# Side-chain edits in a minibinder against a bacterial PC4 domain protein

The target is a bacterial protein containing a transcriptional coactivator p15 (PC4) C-terminal domain. Its binding site spans a helix and the neighbouring strands and loops, forming a hydrophobic surface bordered by charged residues, mostly lysines. All structures and binding outcomes here are computational predictions, not measurements.

Target sequence: MAQENKLVAEFQKSDIEIVRVSLTQYRNKDYFDIRLYYQEEGEWRPTKKGLCLSQGLFLEFKKAVRALEKALAK

Starting binder, 82 residues: SKRLKKLAEAVIEELGDDAEEIGAKMAKDAHFYFDDDDDDDDDDVSAAFKLIKKALKKKGVSPPATRLALGVYGFAFIVLDD

Co-folded model of the target and the binder:
């Protein structure tokens, strides 16, 4: 999907897993990418655990994540 | 994955009509890497995704709201320990 990425945030989930948030462009449209990477032989490799959304969907996605936050509190 | 399924259903309920609007936009402007229909779909993520999609359809959840639920499920699967 994405061809060039600019890393804007990451957090380690375990000794061998890291979540990365990146900004990318595909066919002249701006996206943000959230993907899990795993460490293999000293390198971080992407997994299929990820999603990529148009940057124009950021506020809508934020609303959905807020709803998830509320569900977790129950 | 039962916990994550319940969370996705709760998000749909919380968002109400917004779930369909957001889901429709996601169907056009988002890609879920765990929803690739290729010949090497042996991974557990693709299988869980397909099962949840089927279960929501049986409950009468609309296609747009299902897309939102799957996006929330995928996000939670990436960032939460299960």
């Amino acid at each position: 999907m994405a061809q060039e990425n600019k890393l804007v945030a990451e957090f380690q989930k375990s000794d061998i897993e890291i979540v990365r948030v990146s900004l990318t462009q595909y066919r002249n449209k701006d996206y943000f990418d959230i993907r899990l990477y795993y460490q293999e032989e000293g390198e971080w490799r992407p997994t299929k655990k990820g999603l990529c959304l148009s940057q124009g969907l950021f506020l809508e996605f934020k609303k959905a994540v807020r709803a998830l936050e509320k569900a977790l509190a129950k | 994955s039962k916990r994550l399924k319940k969370l996705a259903e709760a998000v749909i309920e919380e968002l109400g009509d917004d779930a369909e609007e957001i889901g429709a936009k996601m169907a056009k402007d988002a890609h879920f890497y765990f929803d690739d229909d290729d010949d090497d779909d042996d991974d557990d993520v693709s299988a869980a995704f397909k099962l949840i999609k089927k279960a929501l359809k049986k409950k009468g959840v609309s296609p747009p709201a299902t897309r939102l639920a799957l996006g929330v499920y995928g996000f939670a699967f990436i960032v939460l320990d299960d």

In the starting complex, binder Leu7, Val11 and Leu15 of helix 1 lie along the target helix, and helix 2 adds salt bridges. The loop after helix 2 pairs its backbone with target Gly50 and Cys52. Binder helix 4 places Phe75 among target Ile34, Phe61, Val65 and Leu68. Each variant is built on and compared with the current lead, initially this starting design.

## L7W

L7W, in binder helix 1, is predicted to weaken binding. Binder Leu7 rests against target Leu68, Ala71 and Leu72, whereas tryptophan keeps the leucines but loses Ala71. Binder Phe75 also loses target Leu68, and although contacts form elsewhere, the bulky indole probably disturbs how the helices fit together.

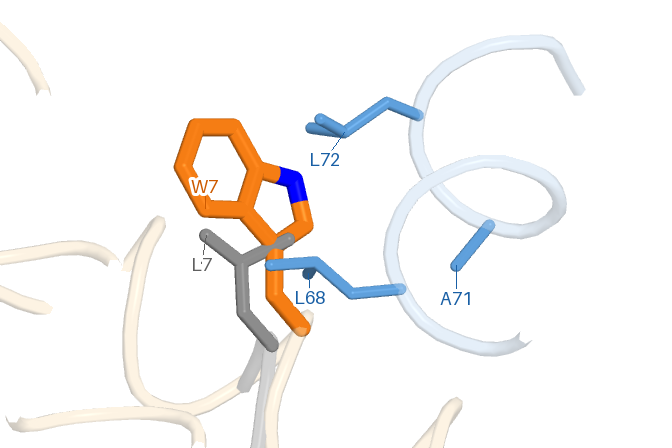
L7W beside target Leu68, Ala71 and Leu72, with the old side chain in gray, the new one in orange and target residues in blue. Each close-up shows one of several predicted models, with close polar atoms joined by dashes; only those that persist from model to model count as bonds in the text.

## H31F + D38E

Predicted binding is stronger with the loop edits H31F + D38E, and this variant becomes the current lead. Binder Phe31 retains the backbone hydrogen bond that histidine makes to target Cys52 and adds packing against target Tyr31 and Cys52. Binder Glu38 gives up the salt bridge from Asp38 to target Lys48 and finds no lasting partner. The new aromatic packing is the likelier source of the gain, although neither edit is tested alone.

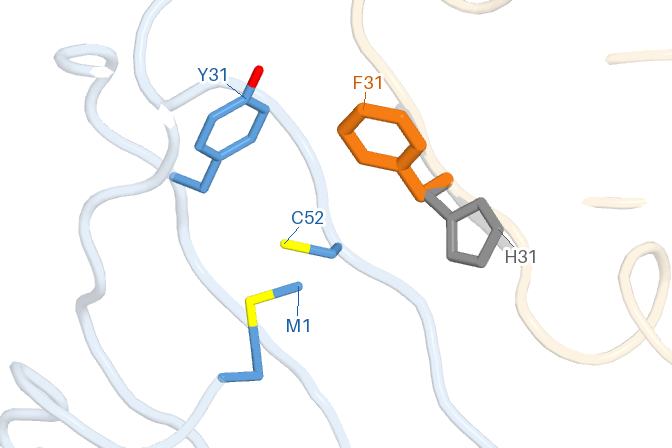
H31F with target Met1, Tyr31 and Cys52.

## Y33V + D37N + F77A + D81I

The variant Y33V + D37N + F77A + D81I scores far below the current lead. In the binder loop, Tyr33 lies against target Arg35 and forms a backbone hydrogen bond with Gly50, while valine only grazes Gly50. In helix 4, Ala77 keeps the backbone hydrogen bond to target Lys13 but loses the ring's contact with Lys49. Binder position 37 has no stable contact either way, and position 81 trades packing against target Lys13 for a backbone hydrogen bond. Removing the aromatic rings, which can cover the long stems of arginine and lysine, plausibly explains the loss.

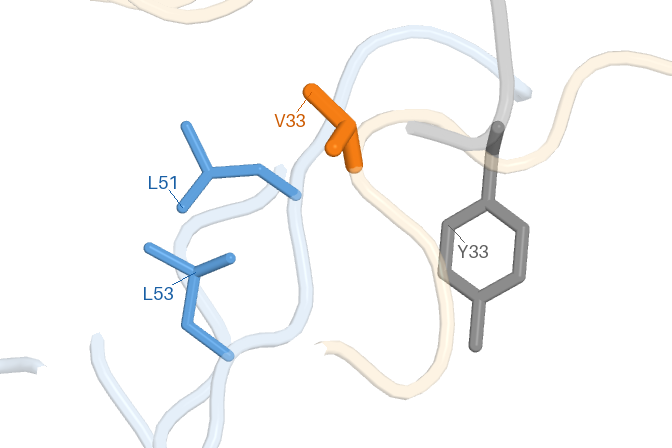
Y33V near target Leu51 and Leu53, with the old binder superimposed on the new pose.

## F34D + F75M

F34D + F75M is predicted to be strongly deleterious. In the current lead, loop residue Phe34 contacts target Lys49, and Phe75 of helix 4 occupies the hydrophobic patch around target Phe61. The variant cannot be placed reliably on the target, so its contacts are unknown. Another charge in an already acidic loop, a flexible replacement for the Phe75 ring, or both may be responsible.

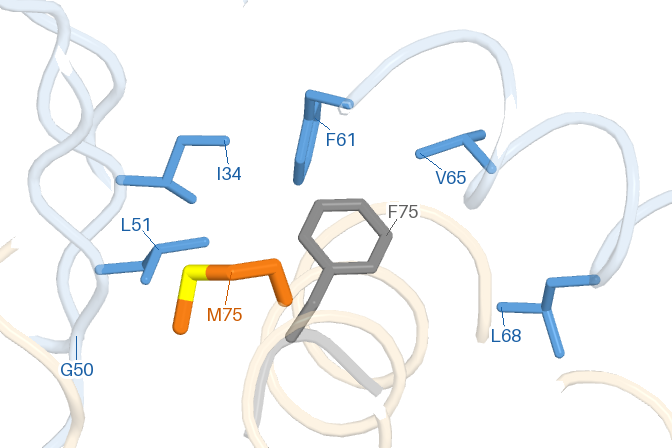
F75M with target Ile34, Gly50, Leu51, Phe61, Val65 and Leu68.

## V11M + M26F

With V11M + M26F, the design is predicted to bind much more weakly. In binder helix 1, Met11 keeps valine's contacts with target Ala67 and Leu68 but loses Ala64. In helix 2, Phe26 presses against target Leu53 and Phe61, which methionine only brushes. Meanwhile, binder helix 4 loses contacts with target Ile34, Lys49 and Leu68, suggesting that the added bulk displaces it.

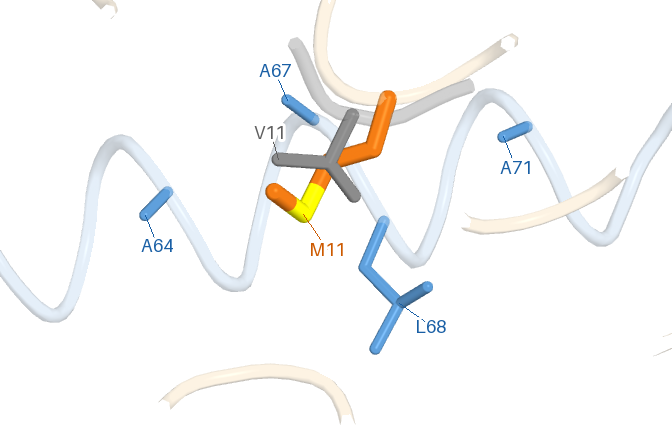
V11M with target Ala64, Ala67, Leu68 and Ala71.

## L7I + F31T

Predicted binding is weaker for L7I + F31T. Binder Ile7 only skims target Leu68, Ala71 and Leu72, against which leucine sits firmly. In the binder loop, Thr31 loses both the packing against target Tyr31 and the backbone hydrogen bond to Cys52. Both β-branched replacements loosen existing contacts, so either could contribute.

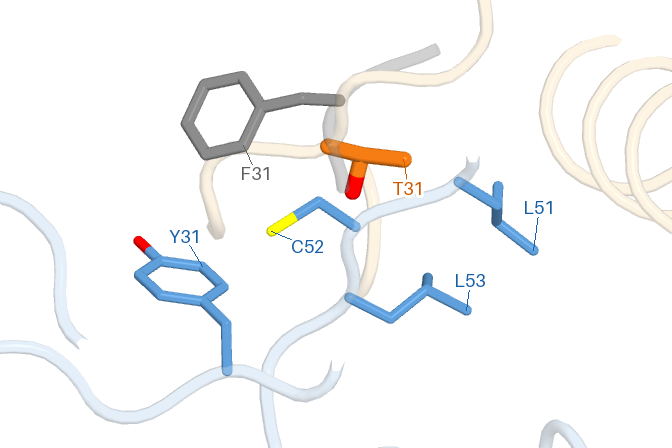
F31T with target Tyr31, Leu51, Cys52 and Leu53.

## G71I

G71I, in binder helix 4, is predicted to strengthen binding and is carried into the current lead. Glycine scarcely reaches target Leu51, whereas isoleucine packs against this strand residue. Binder Met26 also settles against target Leu57 and Glu60, although binder Val11 loses target Ala64 and binder Lys25 loses target Leu57. The new side chain probably fills a hydrophobic gap, and replacing glycine may also steady the helix.

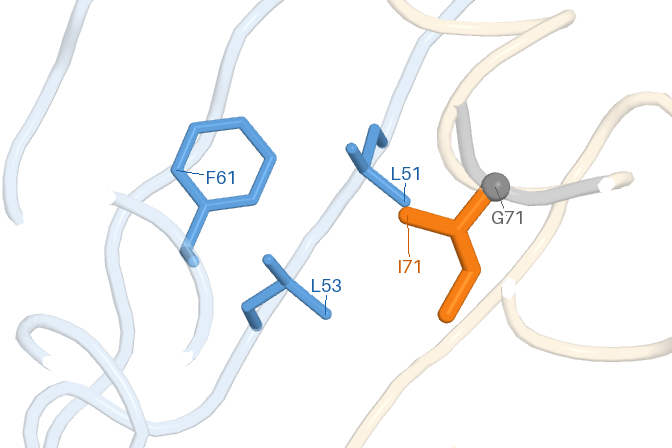
G71I with target Leu51, Leu53 and Phe61.

## R3V

R3V, near the start of binder helix 1, scores below the current lead. Arg3 makes only glancing contact with target Leu72, and valine has no stable contact. So small a change at the interface does not explain the result.

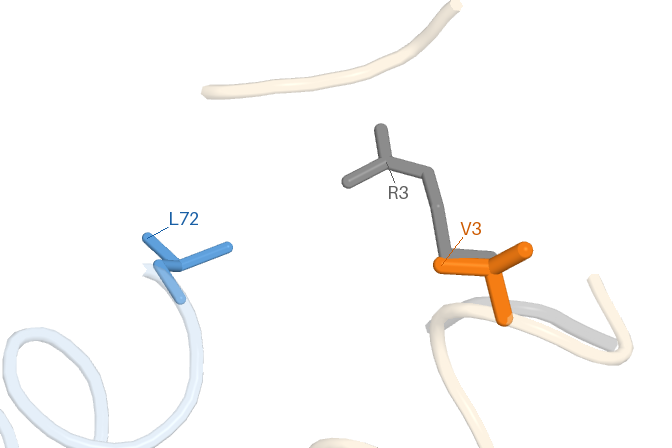
R3V with target Leu72.

## F34L + D39W + D42Q + F75L

F34L + D39W + D42Q + F75L is predicted to be neutral and is not retained. Binder Leu75 still meets target Ile34 and Phe61 but no longer reaches Val65 or Leu68. In the binder loop, Leu34 loses the contact with target Lys49, and neither Trp39 nor Gln42 engages the target consistently. Leucine thus appears adequate at position 75, unless the loop edits offset a cost.

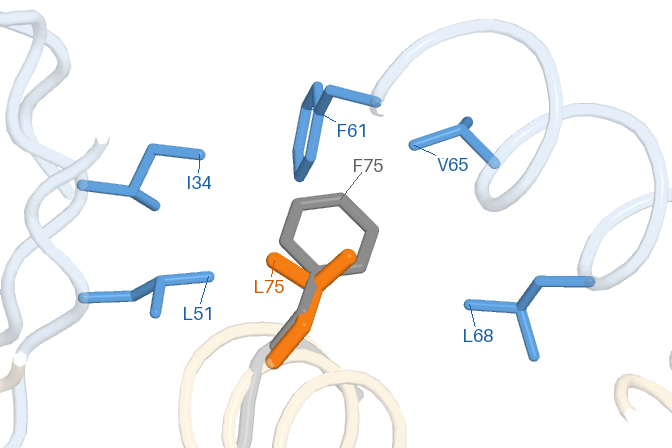
F75L with target Ile34, Leu51, Phe61, Val65 and Leu68.

## V11I

The V11I variant is predicted to bind more weakly. Val11 in binder helix 1 contacts target Ala67 and Leu68, whereas isoleucine keeps only Leu68. New contacts from binder Val72 and Ala76 to the target helix do not compensate. Together with the earlier methionine variant, this suggests that position 11 has little room beyond a valine.

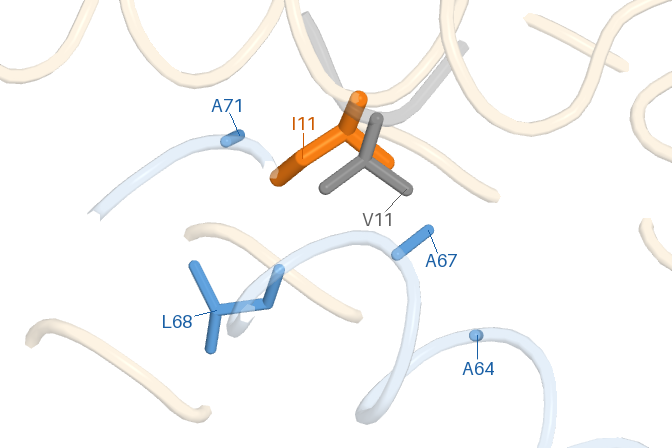
V11I with target Ala64, Ala67, Leu68 and Ala71.

## F34Q

F34Q leaves predicted binding essentially unchanged, and the current lead stands. Binder Phe34 lies against target Lys49, while glutamine makes only marginal contact with target Arg35 and Lys48. The ring at this loop position therefore seems to contribute little.

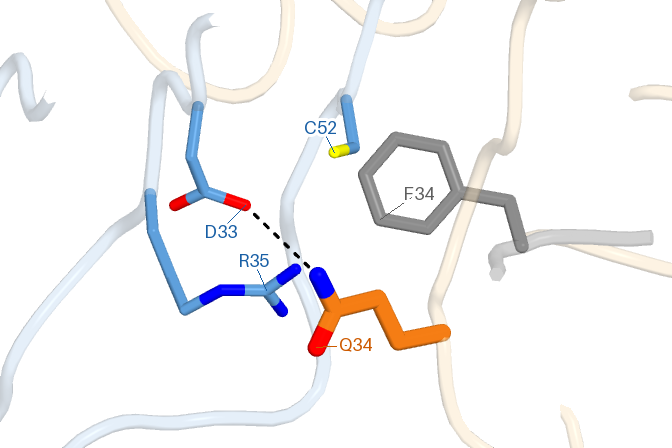
F34Q near target Asp33, Arg35 and Cys52, with the old binder superimposed on the new pose.

## L68F

L68F, in binder helix 4, is predicted to weaken binding greatly. Binder Leu68 lightly touches target Ala64, and phenylalanine packs against it. Binder Val72 and Ala76 also gain contacts with the target helix, but binder Met26 loses target Phe61. The ring may act as a wedge that shifts the surrounding packing, so added contact need not mean a better fit.

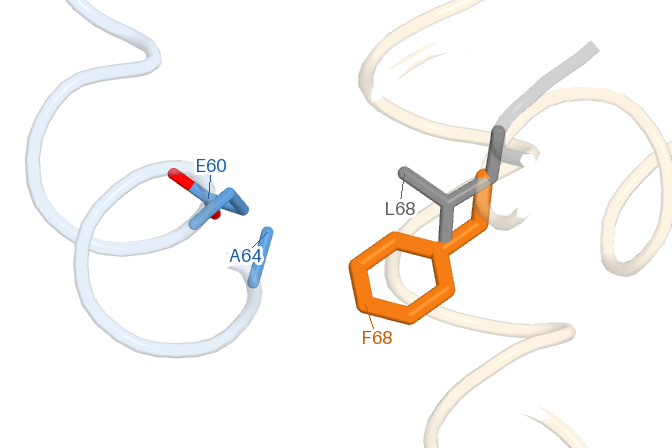
Binder edit L68F with target Glu60 and Ala64.

## M26W

M26W, in binder helix 2, is predicted to be deleterious. Tryptophan contacts target Leu57, Glu60 and Phe61 just as methionine does, so the contacts offer no clear cause. Both variants with an aromatic residue here fare worse, which may mean that a slender, flexible chain suits the space better.

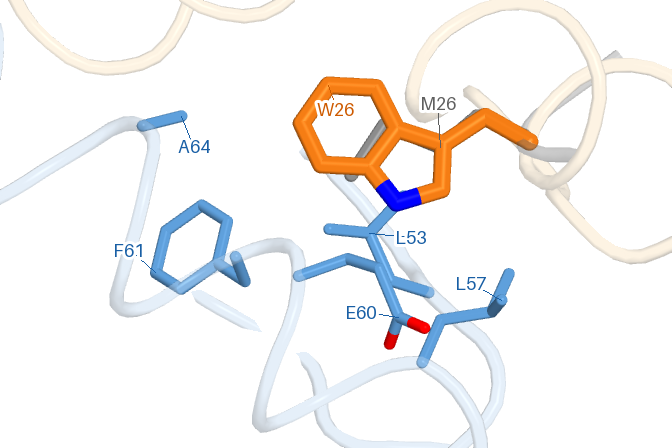
M26W with target Leu53, Leu57, Glu60, Phe61 and Ala64.

## F75Y

F75Y scores about level with the current lead and is not carried forward. Binder Tyr75 preserves the contacts of phenylalanine with target Ile34, Phe61, Val65 and Leu68. The patch appears to accommodate the hydroxyl group without gaining anything from it.

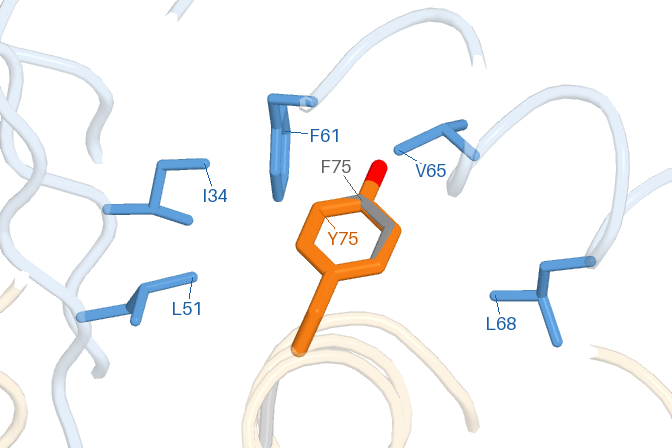
F75Y with target Ile34, Leu51, Phe61, Val65 and Leu68.

## L15A + F34Y + D39F + F75L

Predicted binding is far weaker with L15A + F34Y + D39F + F75L. Shortening Leu15 in binder helix 1 removes its packing against target Lys63 and Ala67. Binder Leu75 again reaches only target Ile34 and Phe61, position 34 moves from target Lys49 to Cys52, and Phe39 finds no steady partner. Elsewhere, binder Asp29 loses target Ser54, and the salt bridge from binder Glu14 shifts from target Lys70 to Lys74. Because an earlier variant tolerates F75L with other edits at positions 34 and 39, L15A is the most likely cause, though it is not isolated.

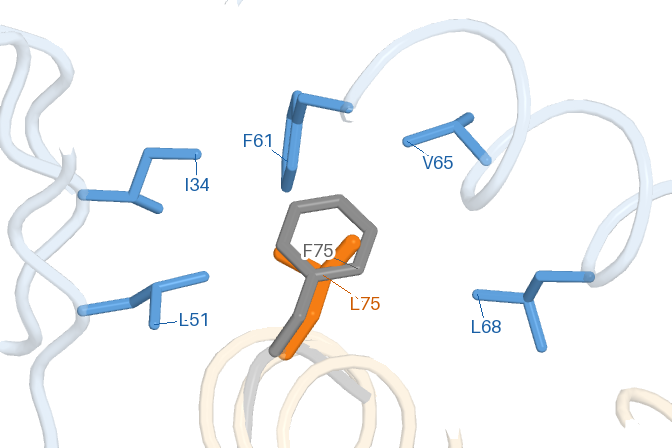
F75L among target Ile34, Leu51, Phe61, Val65 and Leu68.

## F34L + D42K

The loop edits F34L + D42K are predicted to be neutral and are not kept. Binder Leu34 exchanges packing against target Lys49 for a backbone hydrogen bond with Gly50. Binder Lys42 loses the faint contact that aspartate has with target Lys49. Even a charge reversal appears tolerated in this part of the loop.

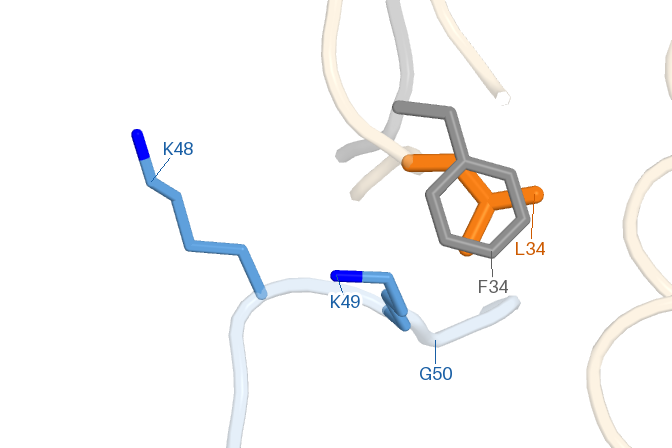
F34L with target Lys48, Lys49 and Gly50.

## D43S + G74M + F77Y + D81N

D43S + G74M + F77Y + D81N is predicted to be beneficial, and the variant becomes the current lead. In binder helix 4, Gly74 has no stable contact, whereas methionine lies across target Lys49, Gly50 and Leu51. Neighbouring binder Phe75 now reaches Leu51 too. Binder Tyr77 keeps the backbone hydrogen bond to target Lys13 and the packing against Lys49. Binder position 43 remains disengaged, and position 81 still only grazes target Lys13. G74M is the most plausible contributor because it covers more of the target strand, but its effect is not separated from the others.

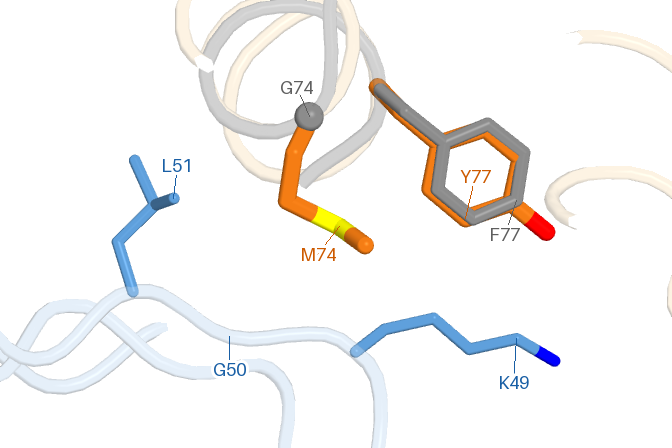
F77Y and G74M with target Lys49, Gly50 and Leu51.

## The final design and what the target favors

The best design carries H31F + D38E + D43S + G71I + G74M + F77Y + D81N. It is predicted to bind far more tightly than the starting design, with a confidently modelled interface.

Final sequence: SKRLKKLAEAVIEELGDDAEEIGAKMAKDAFFYFDDDEDDDDSDVSAAFKLIKKALKKKGVSPPATRLALIVYMFAYIVLND

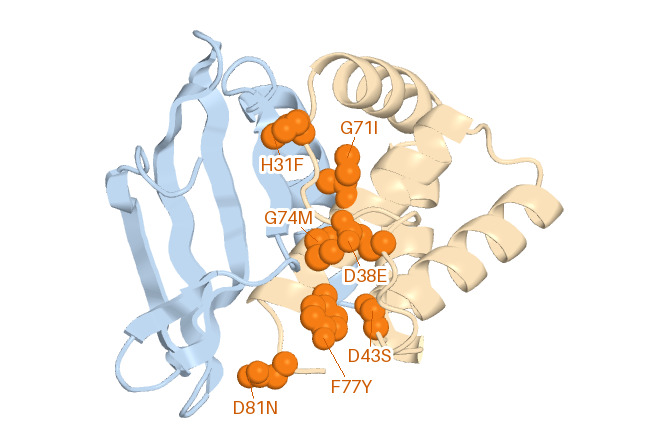
The final complex, with the target in pale blue, the binder in pale orange and side chains that differ from the start as orange spheres.

The predictions favor hydrophobic coverage of the target strand around Leu51. Binder helix 4 supplies this through Ile71, which helps on its own, and probably through Met74, both in place of glycine. Binder position 75 suits a large hydrophobic residue facing target Ile34 and Phe61, with tyrosine and apparently leucine able to stand in for phenylalanine. Aromatic residues are favored at binder positions 31, 33 and 77, against target Tyr31, Arg35 and Lys49 respectively, although that evidence comes from combined edits.

Along the target helix, the predictions favor closely fitted nonpolar side chains: binder Leu7, Val11, Leu15 and Met26. Around them, binder Glu14, Asp18, Lys25 and Asp29 form salt bridges with target Lys70, Lys63, Glu60 and Lys29, though no variant tests these. Binder loop positions 34, 39 and 42 accept several replacements with no predicted gain.

The predictions disfavor extra bulk at binder positions 7, 11, 26 and 68, and the replacement of Arg3 by valine. They also disfavor F34D paired with F75M, and combinations that shorten Leu15 or remove the rings at positions 31, 33 and 77. Overall, they favor filling the gaps over the target strand while preserving the existing fit against its helix.